The target was a NADAR domain-containing protein from Methanosarcinales, with the sequence: MPDDIYFYEGTKGRTDGRYRFLSNFHKAMMIIDNKKYATVEHYFQSMKHAGTELEEKIRLASTPEKAKKLAWTREPPPNWPEIKEDVMLRALRAKFSQHPFLMAKLLATGNARLHEDSPTDMYWGVKGLDRSGKLLMIVRDELRKEVLRK

The starting design was a 91-residue minibinder: MKKVLKFFKKLAKQFLNNKMSAEDFIKEVAKKAKKNKDFTASDKKIVYKFHDDVKEFVNDDSDELSEEEKMKNVMILFKIYIFQLEKKEKK

Here is the predicted structure of the unmutated complex.
């Protein structure tokens, strides 16, 4: 297992075949608060506009690309920077706990550092604050403690 | 549910002890699931889902995985399924 793993939804080749499952755009239907979300991206972008008419339009978007595009038509709430990591963590926990196969693939990355290799995202991506990979490692550690240490 | 949990625990031991290839193990899981007359339809669904997960996990980028890595991945799947079945029994 390499020391560092790079993943990105838009990358072709090796990332698409091996580590694409780590991307927020990867199809992995989740149930959160009794609602279905097709991807982590659907949940994340929906919660950006929670309590508005846009929330459901985003949740029901046919693709994560369309969900993101819809979310960009309106500004997020003022407290979004303070809560967005908790929103992301909630979605990642749901994704990997509700899909045994994806949980197994996440645990199989061992102790490797995980990096979203986004060409442009300076918050979530490795070229900036690398927060996407760090949150994935938090979820990996939580699941490891629940499942593998028993 | 107790039957299925015992089945997985026994199967995990057989996988570790028999030095069986991942491919041969996939075939053995399917064979044993079909022959178990004590499984309900729900029990069979769980076992067949496990079989499909093993098959996909072992065959995903298989040219890049060593046999040791395949075995580790299969054991991770066993632990996840056993954990979830034990959790359901405690409900």
């Amino acid at each position: 297992m390499p020391d560092d793993i790079y993943f990105y939804e838009g990358t072709k080749g090796r990332t698409d075949g091996r580590y694409r499952f780590l991307s927020n755009f990867h199809k992995a239907m989740m149930i959160i608060d009794n609602k279905k979300y097709a991807t982590v991206e659907h949940y994340f972008q929906s919660m950006k506009h929670a309590g508005t008419e846009l929330e459901e339009k985003i949740r029901l978007a046919s693709t994560p690309e369309k969900a993101k595009k819809l979310a960009w038509t309106r500004e997020p709430p003022p407290n979004w920077p303070e809560i967005k990591e908790d929103v992301m963590l909630r979605a990642l926990r749901a994704k990997f706990s509700q899909h045994p196969f994806l949980m197994a693939k996440l645990l199989a990355t061992g102790n490797a550092r995980l990096h979203e290799d986004s060409p442009t995202d300076m918050y979530w991506g490795v070229k900036g604050l690398d927060r996407s990979g760090k949150l994935l490692m938090i979820v990996r550690d939580e699941l490891r403690k629940e499942v593998l240490r028993k | 549910m107790k039957k299925v949990l015992k089945f997985f625990k026994k199967l995990a031991k057989q996988f570790l002890n028999n030095k069986m290839s991942a491919e041969d193990f996939i075939k053995e899981v399917a064979k044993k699931a079909k022959k178990n007359k004590d499984f309900t339809a729900s029990d069979k669904k769980i076992v067949y889902k496990f079989h499909d997960d093993v098959k996909e996990f072992v065959n995903d980028d298989s040219d890049e995985l060593s046999e040791e890595e395949k075995m580790k991945n299969v054991m991770i799947l066993f632990k996840i399924y056993i954990f979830q079945l034990e959790k359901k029994e405690k409900k």

The site centred on a helical, largely nonpolar patch of the target. From binder helix 3, Asp53, Glu56 and Phe57 lay against target Phe101, and Asp60 paired with target Lys105. From helix 4, Ile76, Leu77 and Ile80 surrounded target Ala104, while Lys79 and Phe83 reached the target's Glu146 to Leu148 stretch. In the intervening loop, Asp61 and Glu64 met target Arg18. All structures and binding effects described here were computed, not measured.

## Variant 1: position 61

Changing binder Asp61 to Lys left predicted binding about the same. The aspartate had rested against target Arg18 and hydrogen-bonded to its backbone, whereas the lysine found no lasting partner. That contact apparently contributed little, and the starting sequence remained the working design.

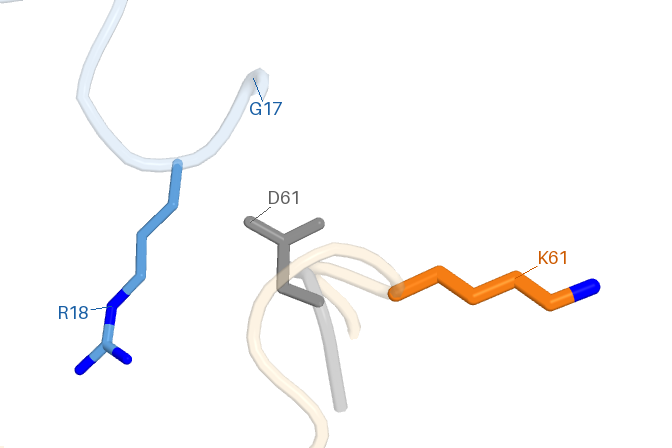
Binder Asp61 to Lys, with the old side chain in gray, the new one in orange, and target Gly17 and Arg18 in blue. Only one of the repeated predictions is pictured each time, with dashes for its possible hydrogen bonds; the text counts only contacts that most of the models share.

## Variant 2: position 56

Binder Glu56 to Gln strengthened predicted binding and entered the working design. Both side chains lay against target Phe101, so the contacts alone did not explain the gain. A neutral amide may be easier than a charged carboxylate to shield from water beside an aromatic ring.

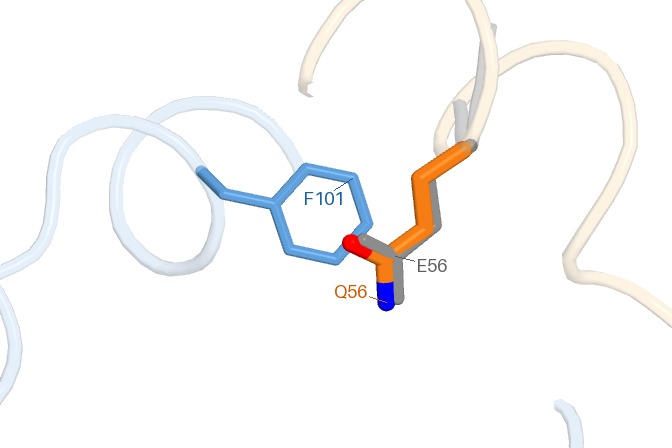
Binder Glu56 to Gln, shown with target Phe101.

## Variant 3: position 61

Predicted binding was stronger with binder Asp61 to Leu, and the edit was kept. In the working design, Asp61 no longer had a steady target contact; Leu61 formed a backbone hydrogen bond with target Arg18. Nearby, binder Ser62 and Glu64 settled against target Met1, and binder Asp60 against target Lys105. Binder Ile76 and Phe83, however, lost target Ala104 and Glu146, respectively. A leucine side chain cannot hydrogen-bond, so the benefit probably came from a rearranged loop.

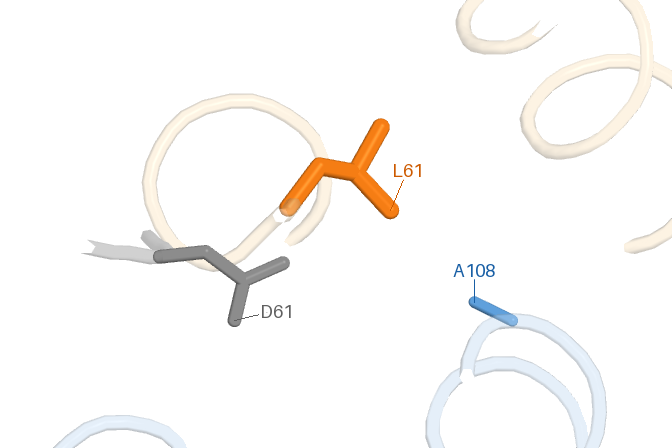
Binder Asp61 to Leu, with the old binder superposed on the new pose and target Ala108 drawn.

## Variant 4: position 57

Binder Phe57 to Leu weakened predicted binding and was not retained. From helix 3, the ring had spanned target Phe101, Ala104, Lys105 and Ala108, while leucine reached only Phe101. The binder loop also lost contacts with target Arg18 and Met1. New contacts along helix 4 apparently did not make up for these losses.

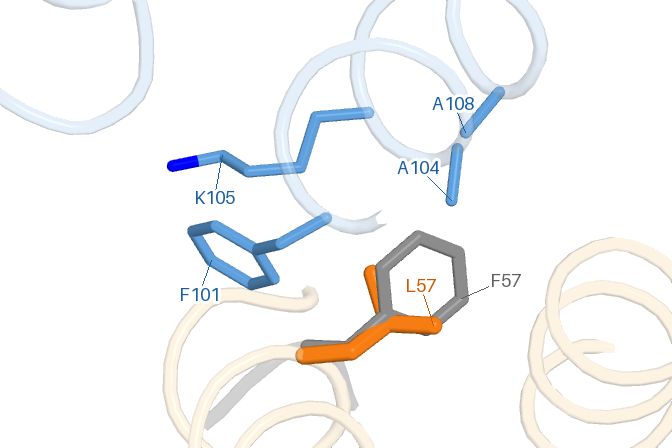
Binder Phe57 to Leu, with target Phe101, Ala104, Lys105 and Ala108.

## Variant 5: position 77

With binder Leu77 to Val, predicted binding was far weaker, so leucine stayed. Leu77 had sat against target Ala104. The variant could not be placed reliably on the target, leaving its contacts uncertain. Valine is shorter and less favorable in helices, and either property might have disturbed this part of helix 4.

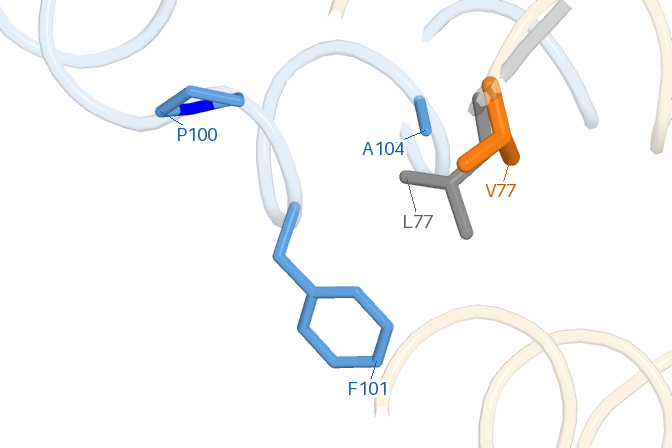
Binder Leu77 to Val, with target Pro100, Phe101 and Ala104.

## Variant 6: positions 83 and 85

Together, binder Phe83 to Tyr and Leu85 to Ala gave stronger predicted binding, and both joined the working design. Phe83 had by then no persistent target contact, whereas Tyr83 lay against target Glu146 and hydrogen-bonded to it. Position 85, also in helix 4, had no steady contact before or after. Tyrosine's added hydroxyl suits an acidic partner and offered a plausible explanation, but neither edit was tested alone.

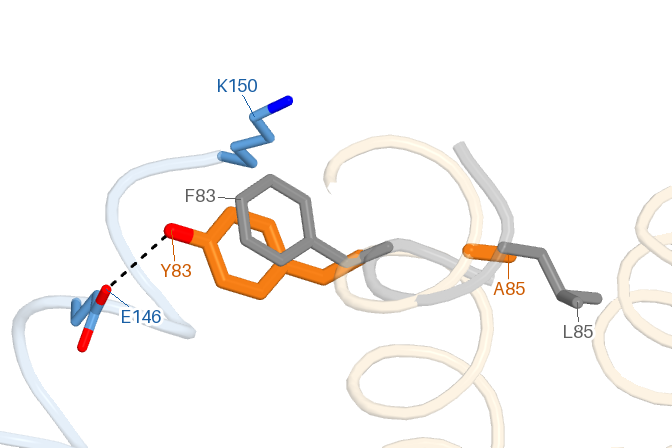
Binder Phe83 to Tyr and Leu85 to Ala, with target Glu146 and Lys150.

## Variant 7: position 60

Binder Asp60 to Glu made predicted binding much weaker and was dropped. Glutamate preserved the salt bridge to target Lys105 but not the close packing against it. The binder loop lost contacts with target Met1, along with the salt bridge from binder Asp63 to target Arg18. The extra methylene may have shifted the loop, suggesting that length mattered even with charge conserved.

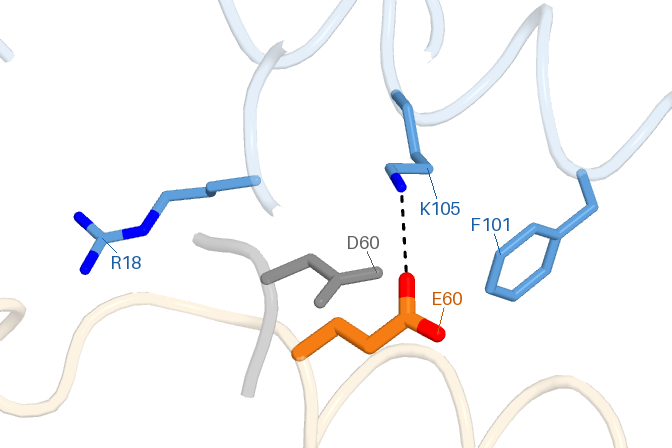
Binder Asp60 to Glu, with target Arg18, Phe101 and Lys105.

## Variant 8: positions 57 and 80

Combining binder Phe57 to Leu with Ile80 to Val greatly weakened predicted binding, and neither was kept. Leu57 held target Phe101 but lost Ala104 and Lys105. Val80 retained target Pro100, Met103 and Ala104 but fell short of Val147. Both edits trimmed nonpolar bulk from the centre of the interface, and this variant could not separate their effects.

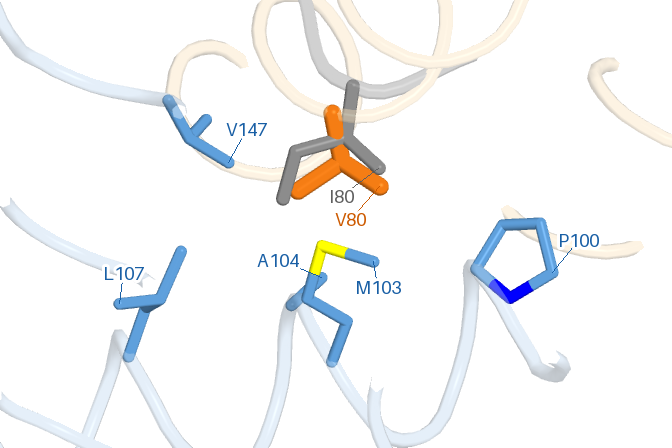
Binder Ile80 to Val, with target Pro100, Met103, Ala104, Leu107 and Val147.

## Variant 9: position 57

Binder Phe57 to Leu, now made alone in the design carrying Tyr83 and Ala85, gave far weaker predicted binding. Leucine touched target Phe101 and Lys105 but not Ala104, and binder loop contacts with target Arg18 and Met1 again disappeared. This edit thus sufficed for a large loss without Val80. Phe57 was retained.

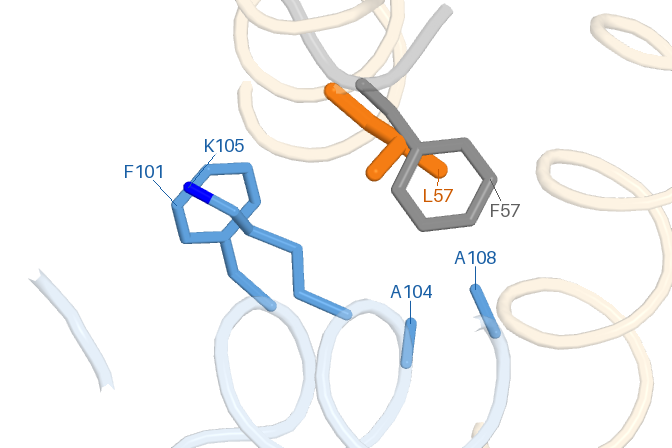
Binder Phe57 to Leu, shown among target Phe101, Ala104, Lys105 and Ala108.

## Variant 10: positions 73 and 80

Predicted binding was weaker with binder Asn73 to Asp and Ile80 to Val, and the pair was discarded. In helix 4, Asn73 had rested on target Ala108, which aspartate only grazed, and Val80 again missed target Val147. Placing a charge beside alanine and shortening a nonpolar side chain could each have contributed.

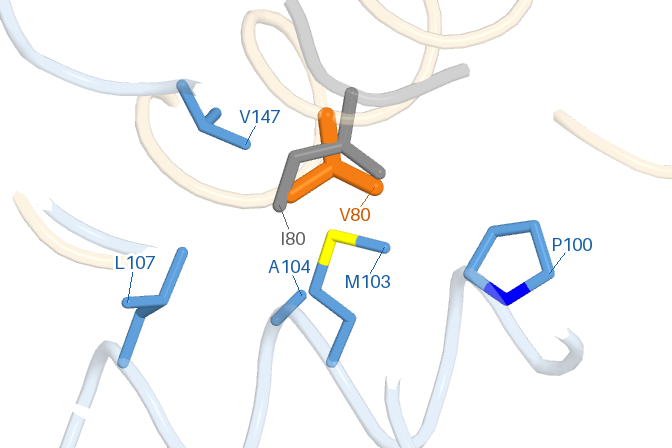
Binder Ile80 to Val, shown among target Pro100, Met103, Ala104, Leu107 and Val147.

## Variant 11: position 45

Binder Lys45 to Ala sharply weakened predicted binding, so lysine remained. Neither residue at this helix 3 position engaged the target steadily. The only new contact, between binder Lys79 and target Lys150, did not explain the result.

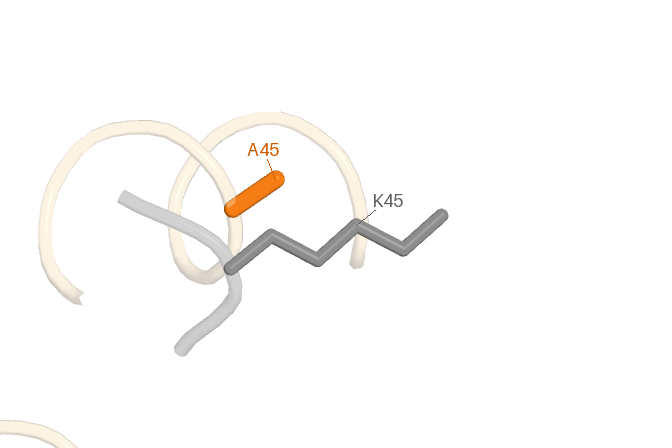
Binder Lys45 to Ala, with no target residue near enough to draw.

## Variant 12: positions 64 and 68

Binder Glu64 to Tyr with Glu68 to Lys produced far weaker predicted binding and was not adopted. Glu64 had lain against target Met1 and Pro2, but tyrosine lay against target Arg18 instead. Binder Leu61 lost its hydrogen bond to that arginine, and binder Ser62 and Leu65 lost target Met1. Position 68, in helix 4, had no steady contact in either form. The bulky ring may have displaced the loop, although the charge reversal could also have mattered.

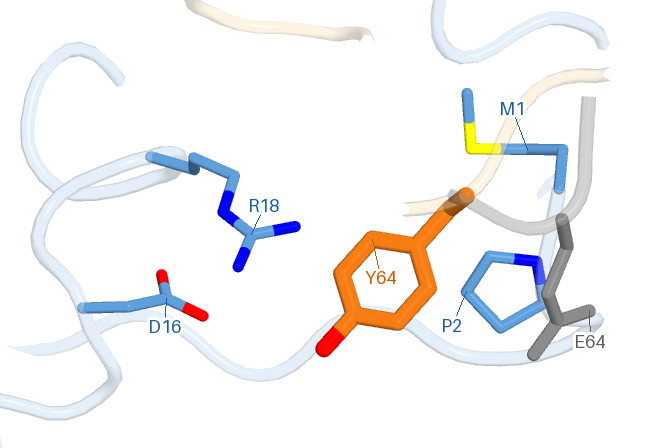
Binder Glu64 to Tyr, with target Met1, Pro2, Asp16 and Arg18.

## Variant 13: positions 60 and 64

When binder Asp60 to Glu accompanied Glu64 to Tyr, predicted binding was much weaker, and the working design stood. Glu60 kept only the salt bridge to target Lys105, while Tyr64 left target Met1 and Pro2 and merely brushed Arg18. Because Glu60 alone had caused a large loss, the tyrosine's share was unresolved.

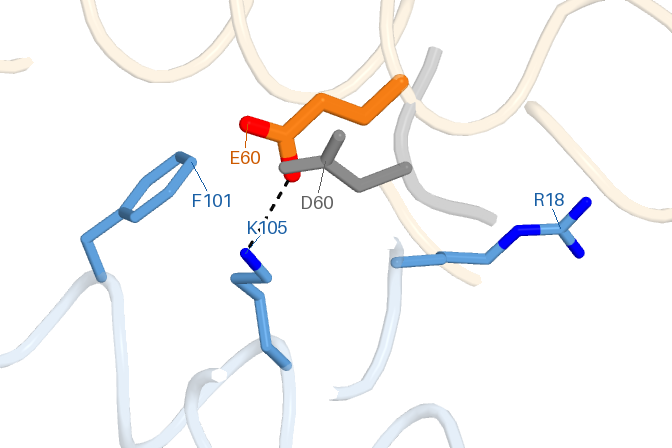
Binder Asp60 to Glu, shown among target Arg18, Phe101 and Lys105.

## Variant 14: position 71

Binder Met71 to Ile left predicted binding far weaker and was rejected. Neither side chain had a lasting target contact, so the interface offered no explanation. The beta-branched isoleucine might have disturbed helix 4 or its packing within the binder.

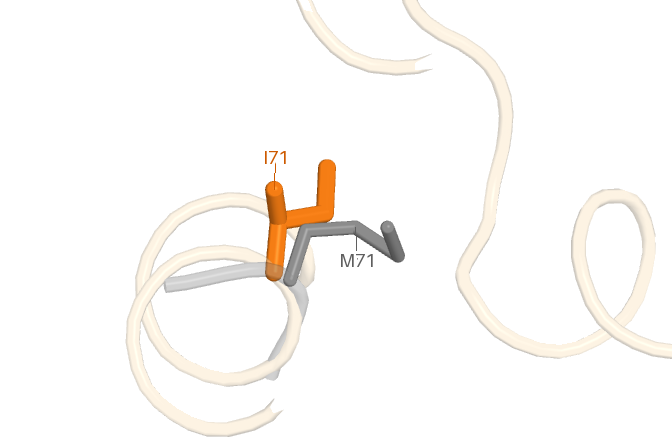
Binder Met71 to Ile, with no target residue close enough to show.

## Variant 15: positions 38 and 71

Pairing binder Asp38 to Lys with Met71 to Ile also gave much weaker predicted binding, and neither edit was carried forward. Loop position 38, like position 71, lacked steady target contacts before and after. Ile71 could have accounted for the loss, leaving the effect of Lys38 unknown.

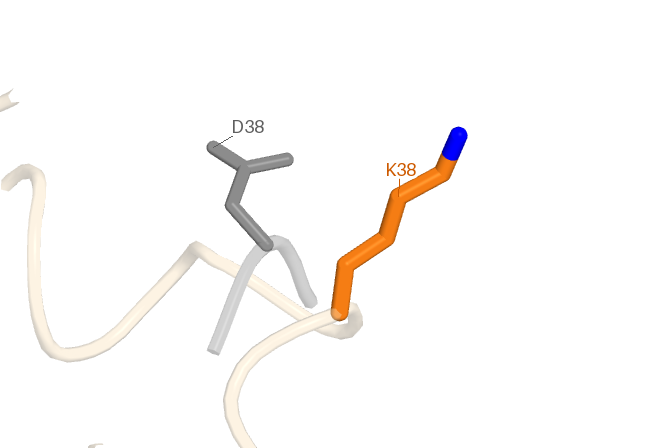
Binder Asp38 to Lys, with the old binder superposed on the new pose and no target residue near enough to draw.

## Variant 16: positions 4 and 57

Binder Val4 to Ala plus Phe57 to Leu weakened predicted binding greatly, and the working design was unchanged. Position 4, in helix 1, engaged the target steadily in neither form. Leu57 again lost target Ala104, and the binder loop shed contacts with target Arg18 and Met1. This resembled Leu57 alone, so no effect could be assigned to Ala4.

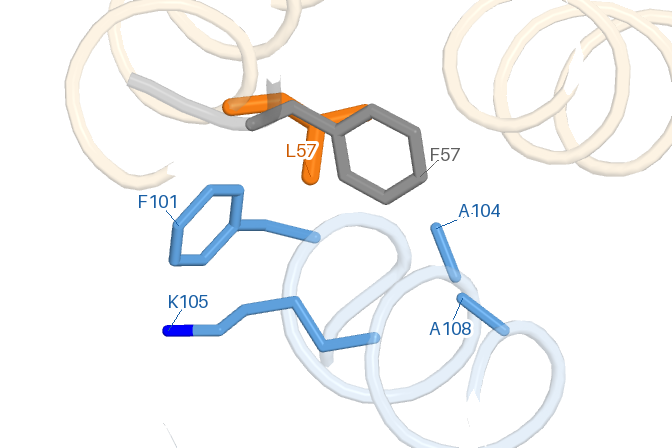
Binder Phe57 to Leu, drawn with target Phe101, Ala104, Lys105 and Ala108.

## The resulting design

The best design overall was variant 6, carrying Glu56 to Gln, Asp61 to Leu, Phe83 to Tyr and Leu85 to Ala. Its predicted binding was far stronger than that of the starting design, and its interface was modelled with confidence.

Its sequence was: MKKVLKFFKKLAKQFLNNKMSAEDFIKEVAKKAKKNKDFTASDKKIVYKFHDDVKQFVNDLSDELSEEEKMKNVMILFKIYIYQAEKKEKK

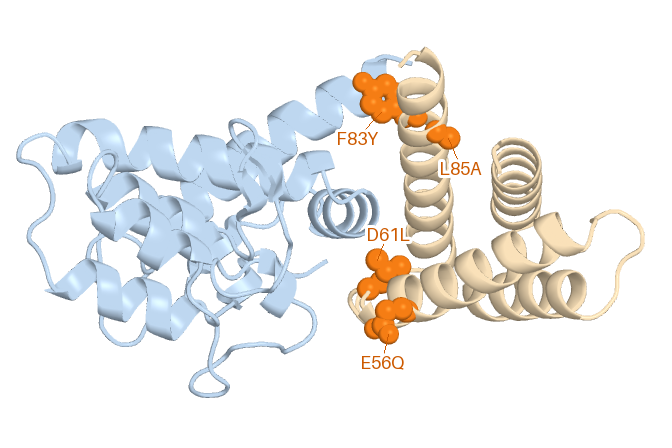
The final complex, with the target in pale blue, the binder in pale orange and side chains that differ from the start as orange spheres.

## What the target favored

The predictions favored a nonpolar centre built from large side chains: binder Phe57 across target Phe101, Ala104 and Lys105, Leu77 against target Phe101 and Ala104, and Ile80 reaching from target Pro100 to Val147. Around it, they favored neutral Gln56 beside target Phe101, the short acid Asp60 at target Lys105 and, with less direct support, Tyr83 hydrogen-bonded to target Glu146. The preferred binder loop carried Leu61, which joined Asp63 at target Arg18, while Ser62, Glu64 and Leu65 covered the target's N terminus.

The predictions argued against shrinking binder positions 57 or 77, lengthening Asp60, or making the Lys45 to Ala and Met71 to Ile edits, even though those two positions lacked steady target contacts. Val80, Asp73 and Tyr64 also warranted caution, although each was tested only alongside another edit.